# Side-chain substitutions in a minibinder against a Bacillota endonuclease

The site on this DNA/RNA non-specific endonuclease from Bacillota posed a problem of mixed chemistry. Aliphatic and aromatic side chains lay across its helices and strands, interspersed with glutamates and aspartates. A binder had to cover the nonpolar surface while leaving those carboxylates access to water or a polar partner.

The target sequence, possibly a single domain of the enzyme, was: MIMEGITSAVIKEIAEVAKEIIKKEIEELPEEIGELSEVETLVEEIGEELEPNSSYEIDGIKYETDDNGQVFKVDGKLAPDIEYVCNGIKYKTDSNGEIISWEGKPFYNPEGERDGDAQTEAGGEDRKPGDDGGHLVARVTGGSAGNENLVPMRDTINRGDYKKAENEIVTALKNGSEVTEKGTVIREGSDSRPTKVEMQYSYDDVNKTLIVDNVEGSLDLLQELEGVISQEDFESLMDEINDMIEDDSEVSVTSVLKEFDENGNIKSITVGLRDETLGEKSYRTFDALQEG

The starting minibinder, 81 residues long, was: MEFFTKEEIEKAKTLDAVKNFPGYLVLYKLVKVIEGLPEEDRAELLEIAKRLFLEGDFSKESLQELLRKIIEAIKKRKKSQ

Backbone model:
Amino acid sequence: MIMEGITSAVIKEIAEVAKEIIKKEIEELPEEIGELSEVETLVEEIGEELEPNSSYEIDGIKYETDDNGQVFKVDGKLAPDIEYVCNGIKYKTDSNGEIISWEGKPFYNPEGERDGDAQTEAGGEDRKPGDDGGHLVARVTGGSAGNENLVPMRDTINRGDYKKAENEIVTALKNGSEVTEKGTVIREGSDSRPTKVEMQYSYDDVNKTLIVDNVEGSLDLLQELEGVISQEDFESLMDEINDMIEDDSEVSVTSVLKEFDENGNIKSITVGLRDETLGEKSYRTFDALQEG
Amino acid sequence: MEFFTKEEIEKAKTLDAVKNFPGYLVLYKLVKVIEGLPEEDRAELLEIAKRLFLEGDFSKESLQELLRKIIEAIKKRKKSQ
């Protein structure tokens, strides 16, 4: 109920009624034209859509509009339970104002080629030591710099597994391909720091889904392999992981990258591994089990 | 001069203000017109504006009522001269 705001159409109706009232009063009280004209000017503004990508200030509180003129930030913080559009990418927030998904068509942005160096420390409040302000959509592919496009992300993932997929997207865009990108930010409990980020992207004949695990020492993504790769391949991967554990290493499965065929079946899966103790990263690619 | 108390500022940062921002902006602009009125008329109209804000009432009817009262205050000023 309270979530249904006043629409521009309702405001325009108010403006039309008010204009009629003011016009009538001006005809009856011409010496009041100055004051009535000021009110009339205000009323004429009532039905106008807000300027996109702009700021409004009311009593010291800053409101910012997205690509469509919708307010999406208050005093620099994302509003809860909204959809907004920045640089052609549509995002959604949850009831805490945290980004939960995005979708759109990135574009090559050469000014963003500079780098993926750490964002300002003014990013998320629930950051852990070693986190970057991770862009959900890379700056070089049109992602904005602000918190409307940022989550806390392990630096090794942001500069590794996630960056690797971003570089593939940049290459596709530079080659003139149209890219579609769609993602989900996964959290457990009320913590604003994501536990996983999933990014689906496609261009030409290529369809891929990257899932990164933002939790140091997590093996959760191994579940993505069960029933997808052969028992022998799975056991080989587990032998490798167990050998690292037996050598007193903490191990993370940092990512899985699924590549799909034209029918939506997985044809291969690449696993990102990190020996957290030695700081060593590796990738293993497996063919998927074939279906008929 | 501040229109809102600290408690009212907290409300202005809520989801309601974001969802109803066009109405909130209109209300704020009407407050600016009200501030130009005689002190006696101004106090009553500001109380109405505060009530609409605190109740989250950005309805067409409520905003039109406030506008009509502003016009009435303007007309009263002419009669007292």

All structures and effects reported here came from a structural model and are plausible predictions that have not been checked by experiment. Each candidate was made from, and compared with, the working design, meaning the best design up to that point. Substitutions always refer to the binder.

## Helix 2 and its neighbours at the target's strands

The first candidate, D16I/Y24F/Y28R/R68H, was predicted to bind worse and was not kept. Binder Y24 and Y28 had both rested on target I58, with Y24 also reaching target Y63. Binder R68 had lain against target I21, and binder D16 had only grazed target I2. A charged arginine may have suited the nonpolar I58 poorly, but the candidate could not be placed reliably and the substitutions could not be judged separately.

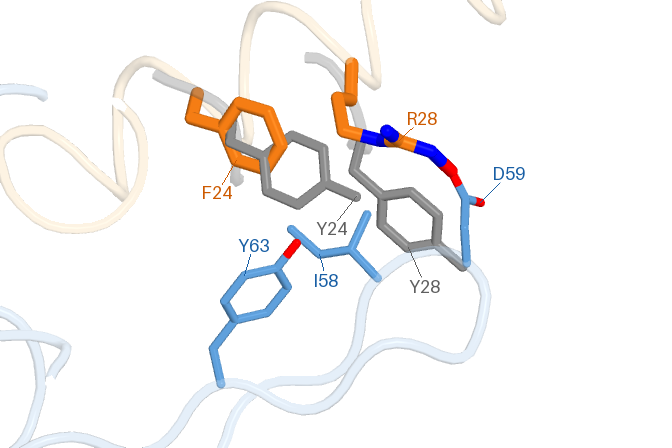
Y28R and Y24F are shown near target I58, D59 and Y63, with old side chains in gray, new ones in orange and target residues in blue. Here and below, any dashes link polar atoms that lie close in one sampled model; only those that persist from model to model count as bonds in the text.

L15R left predicted binding essentially unchanged and was not retained. The leucine had leaned on target P80, whereas the arginine found no lasting partner. The binder shifted, bringing its V26 against target L42 and V43 and losing the salt bridges from its K29 and K60 to target E45 and E13. These gains and losses may have offset one another.

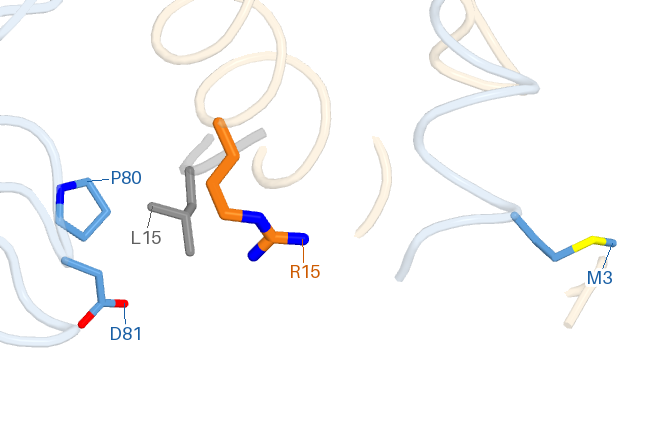
L15R is shown with target M3, P80 and D81.

With K29L alone, the binder was predicted to bind worse, so the lysine stayed. It had lain along target L42 while pairing its charge with target E45. Leucine could offer only nonpolar contact, and no dependable pose emerged. A side chain with both properties probably suited this spot, although the previous candidate had lost the same salt bridge without net cost.

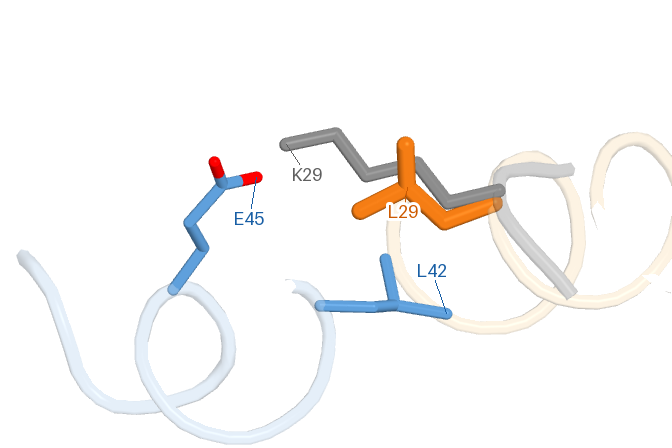
K29L is overlaid on the earlier design's pose beside target L42 and E45.

E2Y/D16H/Y28R/Q64K was also predicted to bind worse and was set aside. Binder E2 and D16 had been marginal to the interface, while binder Y28 and Q64 had met target I58 and V17, respectively. New positive charges beside those nonpolar residues were a possible cause, but the binding geometry was too uncertain to confirm it.

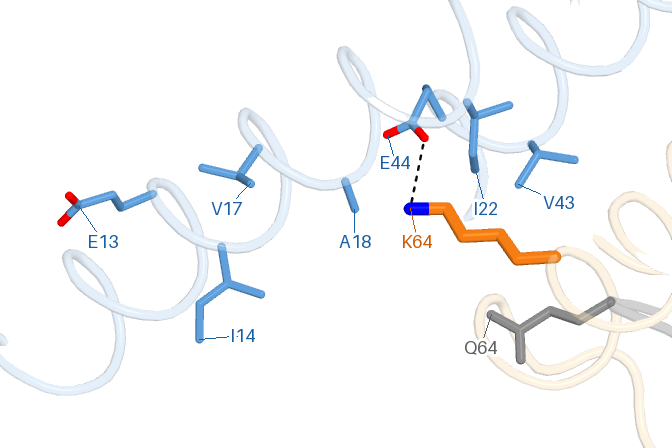
Q64K is shown among target residues including I14, V17, A18 and I22.

For V18F/L46Y/K60R/I74V, the prediction was again worse binding, and the working design stood. Binder V18 had fitted against target V71 and A79, where a phenyl ring might have been too bulky. Binder K60 had contacted target E13 and I14, and binder I74 had met target E35, while binder L46 had no persistent partner. Without a trustworthy pose, the cause remained open.

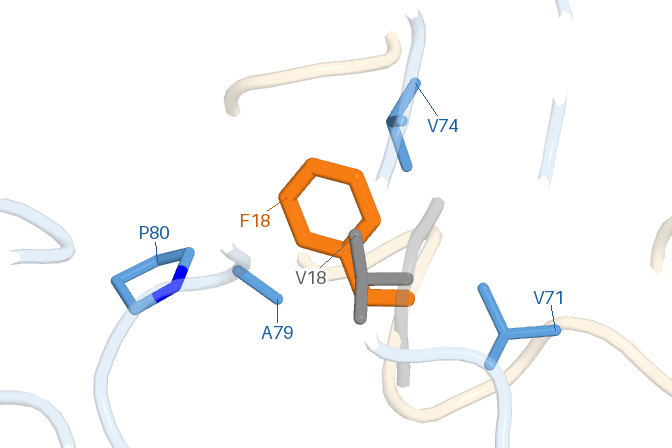
V18F is shown with target V71, V74, A79 and P80.

The single substitution F21W was predicted to bind far worse and was discarded. Binder F21, in helix 2, had nestled in a hydrophobic pocket formed by target L50, Y56, I58, Y63 and V71. Tryptophan preserved aromatic character but added a second ring and a polar NH, and the model no longer settled on a placement. The pocket probably lacked room for the larger side chain.

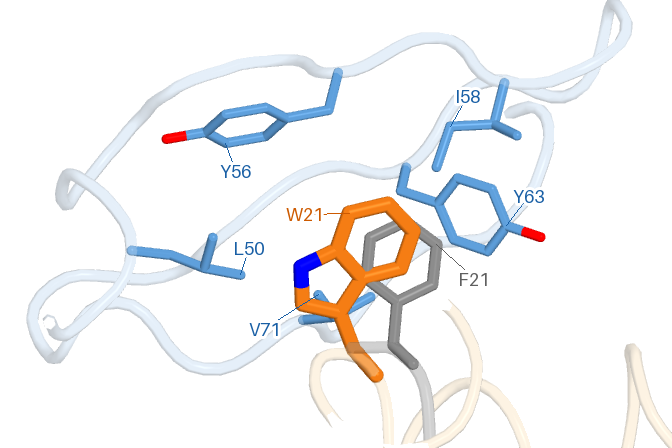
F21W is shown among target L50, Y56, I58, Y63 and V71.

## The N-terminal segment and the flanks of the interface

F4L made no appreciable difference to predicted binding and was not adopted. In the N-terminal loop, binder F4 had rested against target D59 and formed a backbone hydrogen bond to it. Leucine merely brushed that aspartate, suggesting that this peripheral contact contributed little.

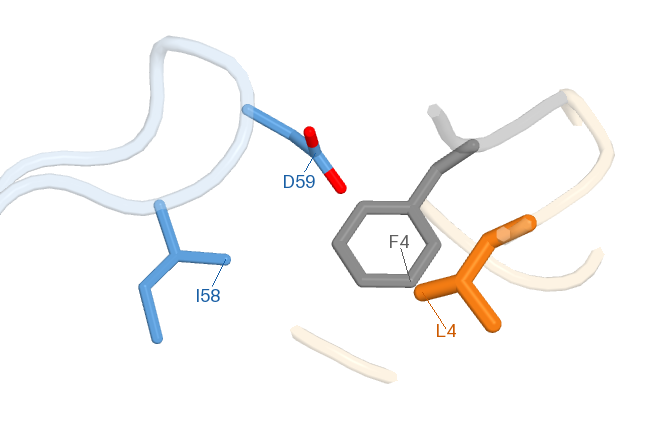
F4L is shown beside target I58 and D59.

The candidate E2F/K19L/Y28V/L63I was predicted to bind worse and was dropped. Binder K19 had hydrogen-bonded to the backbone of target D81, something a leucine side chain cannot do. Valine offered less surface than binder Y28 for covering target I58, and L63I altered the branching of a side chain facing target I14. Binder E2 had only skimmed target D59. The pose was unresolved, and any of these changes could have contributed.

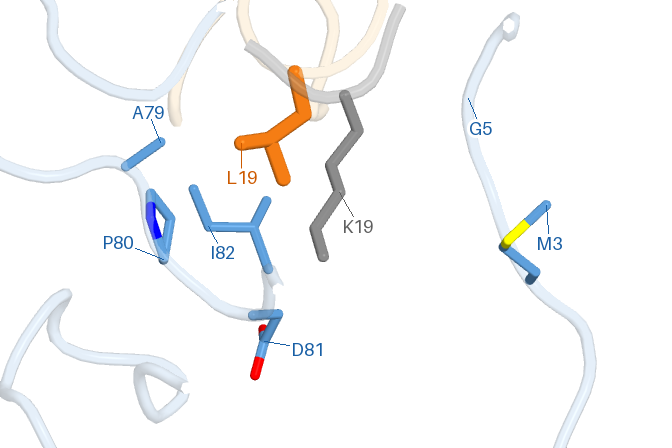
K19L is shown near target residues including P80, D81 and I82.

D16W/Y28M/K60L/K75R likewise gave worse predicted binding, leaving the working design as it was. It put a bulky ring at marginal binder position 16 and removed the aromatic ring facing target I58. It also eliminated the charge paired with target E13, although arginine could in principle have preserved the salt bridge from binder K75 to target E25. No reliable complex was available to distinguish these effects.

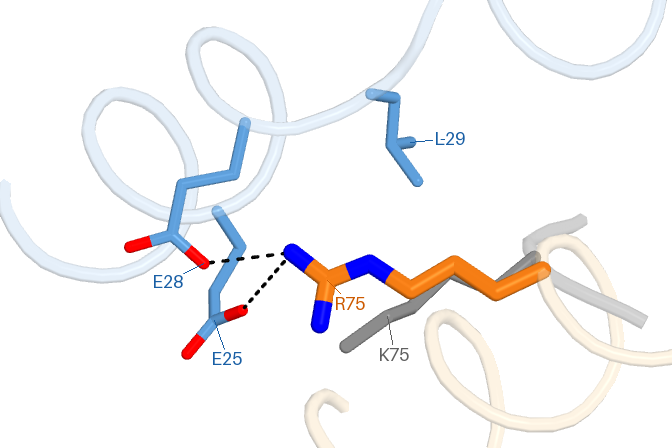
K75R is shown with target E25, E28 and L29.

A binder carrying K13A was predicted to bind about as well as the working design, which kept its lysine. That helix 1 residue had lain across target I61 and V74 and paired with target D75. Alanine maintained none of this, and the pose shifted, separating helix 4 from target I14, I21 and E25 at binder positions 60, 68 and 71. The contacts did not explain why these losses were tolerated.

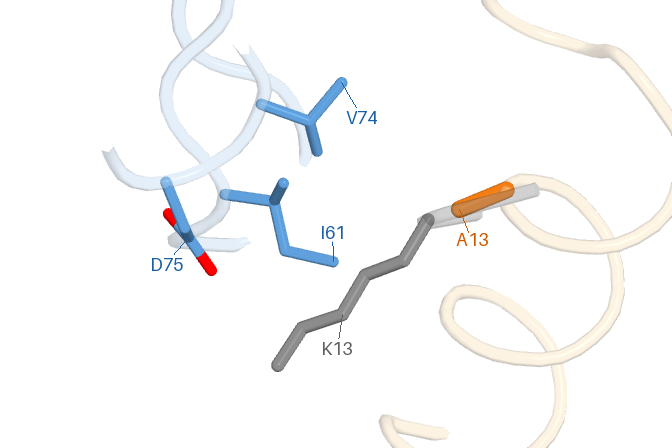
K13A is shown with target I61, V74 and D75.

L15N was similarly neutral for predicted binding and was not taken up. Asparagine gave up the leucine's contact with target P80, and binder K29 ceased to lie against target L42. Together with L15R, this suggested that the loop position did not need a hydrophobic side chain.

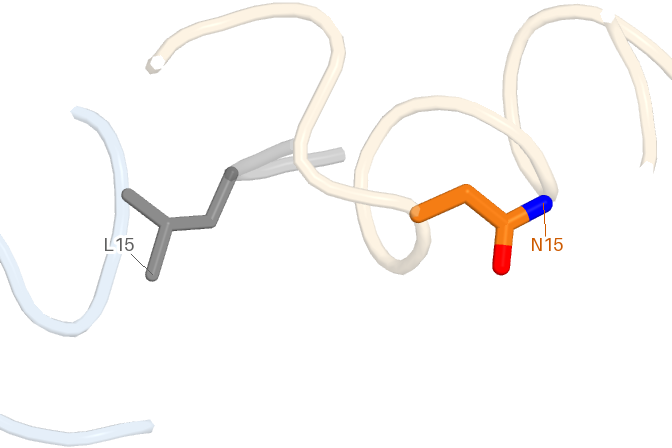
L15N is shown with the old binder superimposed on the new pose.

## The pocket around binder position 21

F21V was predicted to bind worse, and phenylalanine was retained. The candidate had no well-defined pose, but a short, branched valine was unlikely to span the pocket lined by target L50, Y56, I58, Y63 and V71. Since tryptophan had also been unfavourable, the pocket appeared to select for size and shape as well as hydrophobicity.

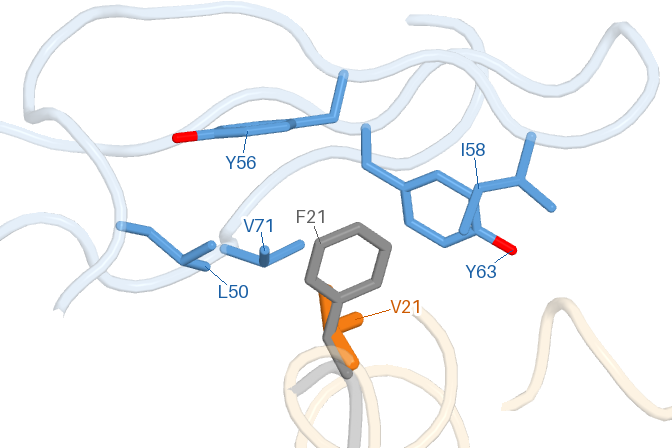
F21V is overlaid on the earlier design's pose among target L50, Y56, I58, Y63 and V71.

Combining K13W/K19I/F21I/I71K produced a candidate predicted to bind far worse, which was rejected. It removed the lysines that had bonded to target D75 and D81, took the aromatic ring out of the pocket, and replaced the isoleucine lying against target E25. Its placement was uncertain. The other substitutions at binder position 21 made F21I a plausible contributor, though its share was not isolated.

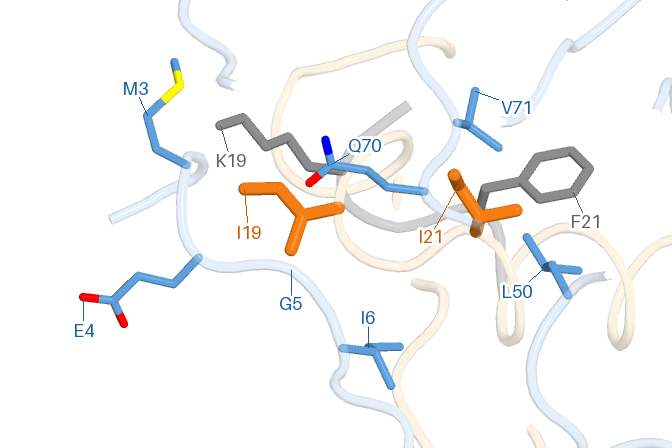
F21I and K19I are overlaid on the earlier design's pose near target residues including I6, L50 and V71.

V18W/F21V/V26W/K60T was predicted to bind worse and went no further. Large indoles replaced valines that had touched target V71, A79 and I46, and threonine could not reproduce the salt bridge to target E13. No convincing arrangement was found. Because F21V had been unfavourable alone, the result said little about the accompanying substitutions.

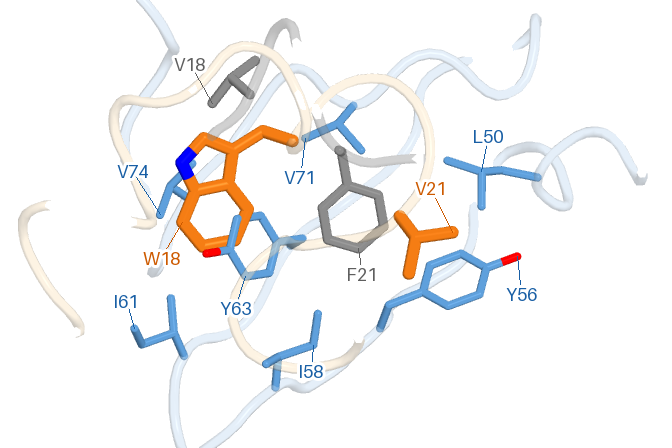
F21V and V18W are overlaid on the earlier design's pose near target residues including Y56, Y63, V71 and V74.

## The two ends of helix 2

L30M was predicted to bind better, and this candidate became the working design. Methionine sat against target L42, as leucine had. Elsewhere, binder L25, K29 and V33 gained close contact with target Y56, E45 and L42, respectively, while binder L15, K29 and I71 drew away from target P80, L42 and E25. The flexible, unbranched side chain may have let helix 2 settle more comfortably on the target.

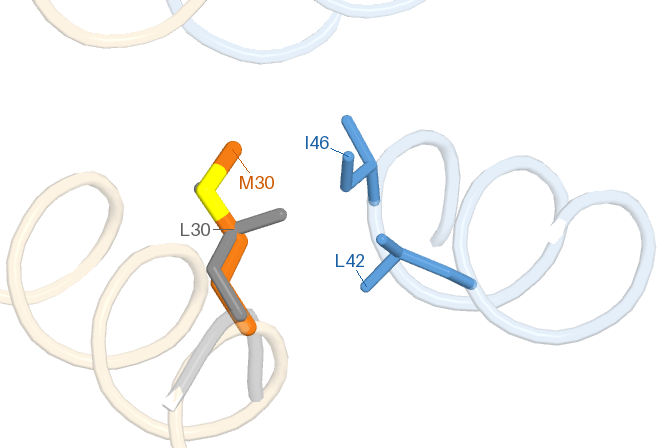
L30M is shown beside target L42 and I46.

Added to that design, F4L/L15N/D16P/E47A was predicted to bind far better and was carried forward. The substituted positions had little or no target contact before or after, with binder N15 only grazing target P80 and D81. Binder V18 exchanged target A79 for V74, and binder Y24 lost its contact with target Y63, which did not account for so large a gain. F4L and L15N had each been neutral in the starting design, pointing to D16P, E47A or a combined effect. Proline might have stiffened the start of helix 2, and alanine might have stabilised helix 3, but neither was tested alone.

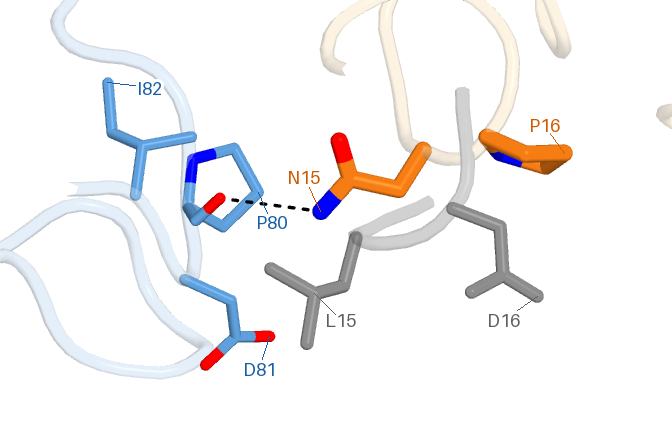
L15N and D16P are shown near target P80, D81 and I82.

## The interface as a whole

The best design overall carried F4L/L15N/D16P/L30M/E47A and was predicted to bind far better than the starting design, with a confidently modelled interface. Its sequence was: MEFLTKEEIEKAKTNPAVKNFPGYLVLYKMVKVIEGLPEEDRAELLAIAKRLFLEGDFSKESLQELLRKIIEAIKKRKKSQ

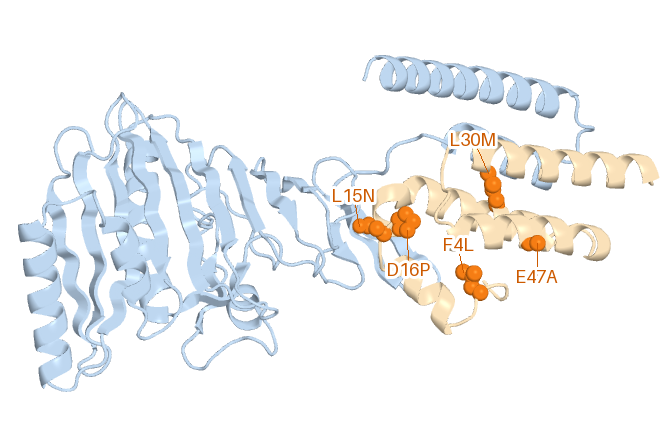
The whole final complex is shown with the target in pale blue, the binder in pale orange and side chains that differ from the start as orange spheres.

The predictions favoured an interface built around binder helix 2. The clearest preferences were phenylalanine at position 21 for the hydrophobic pocket, lysine at 29 for target L42 and E45, and methionine at 30 for target L42 and I46. Binder V18, Y24, L25 and Y28 covered the neighbouring nonpolar surface, and binder K19 bonded to the target backbone, though none was varied alone. In helix 4, whose partners differed considerably from those at the start, binder L63, L67 and I71 supplied aliphatic contact with target residues including V39, L42 and I46.

Binder positions 4, 13 and 15 tolerated the single substitutions tried, and P16 and A47 were favoured as part of a combination. The predictions argued against enlarging or shrinking binder F21, against making K29 nonpolar and, more tentatively, against removing the aromatic ring of Y28.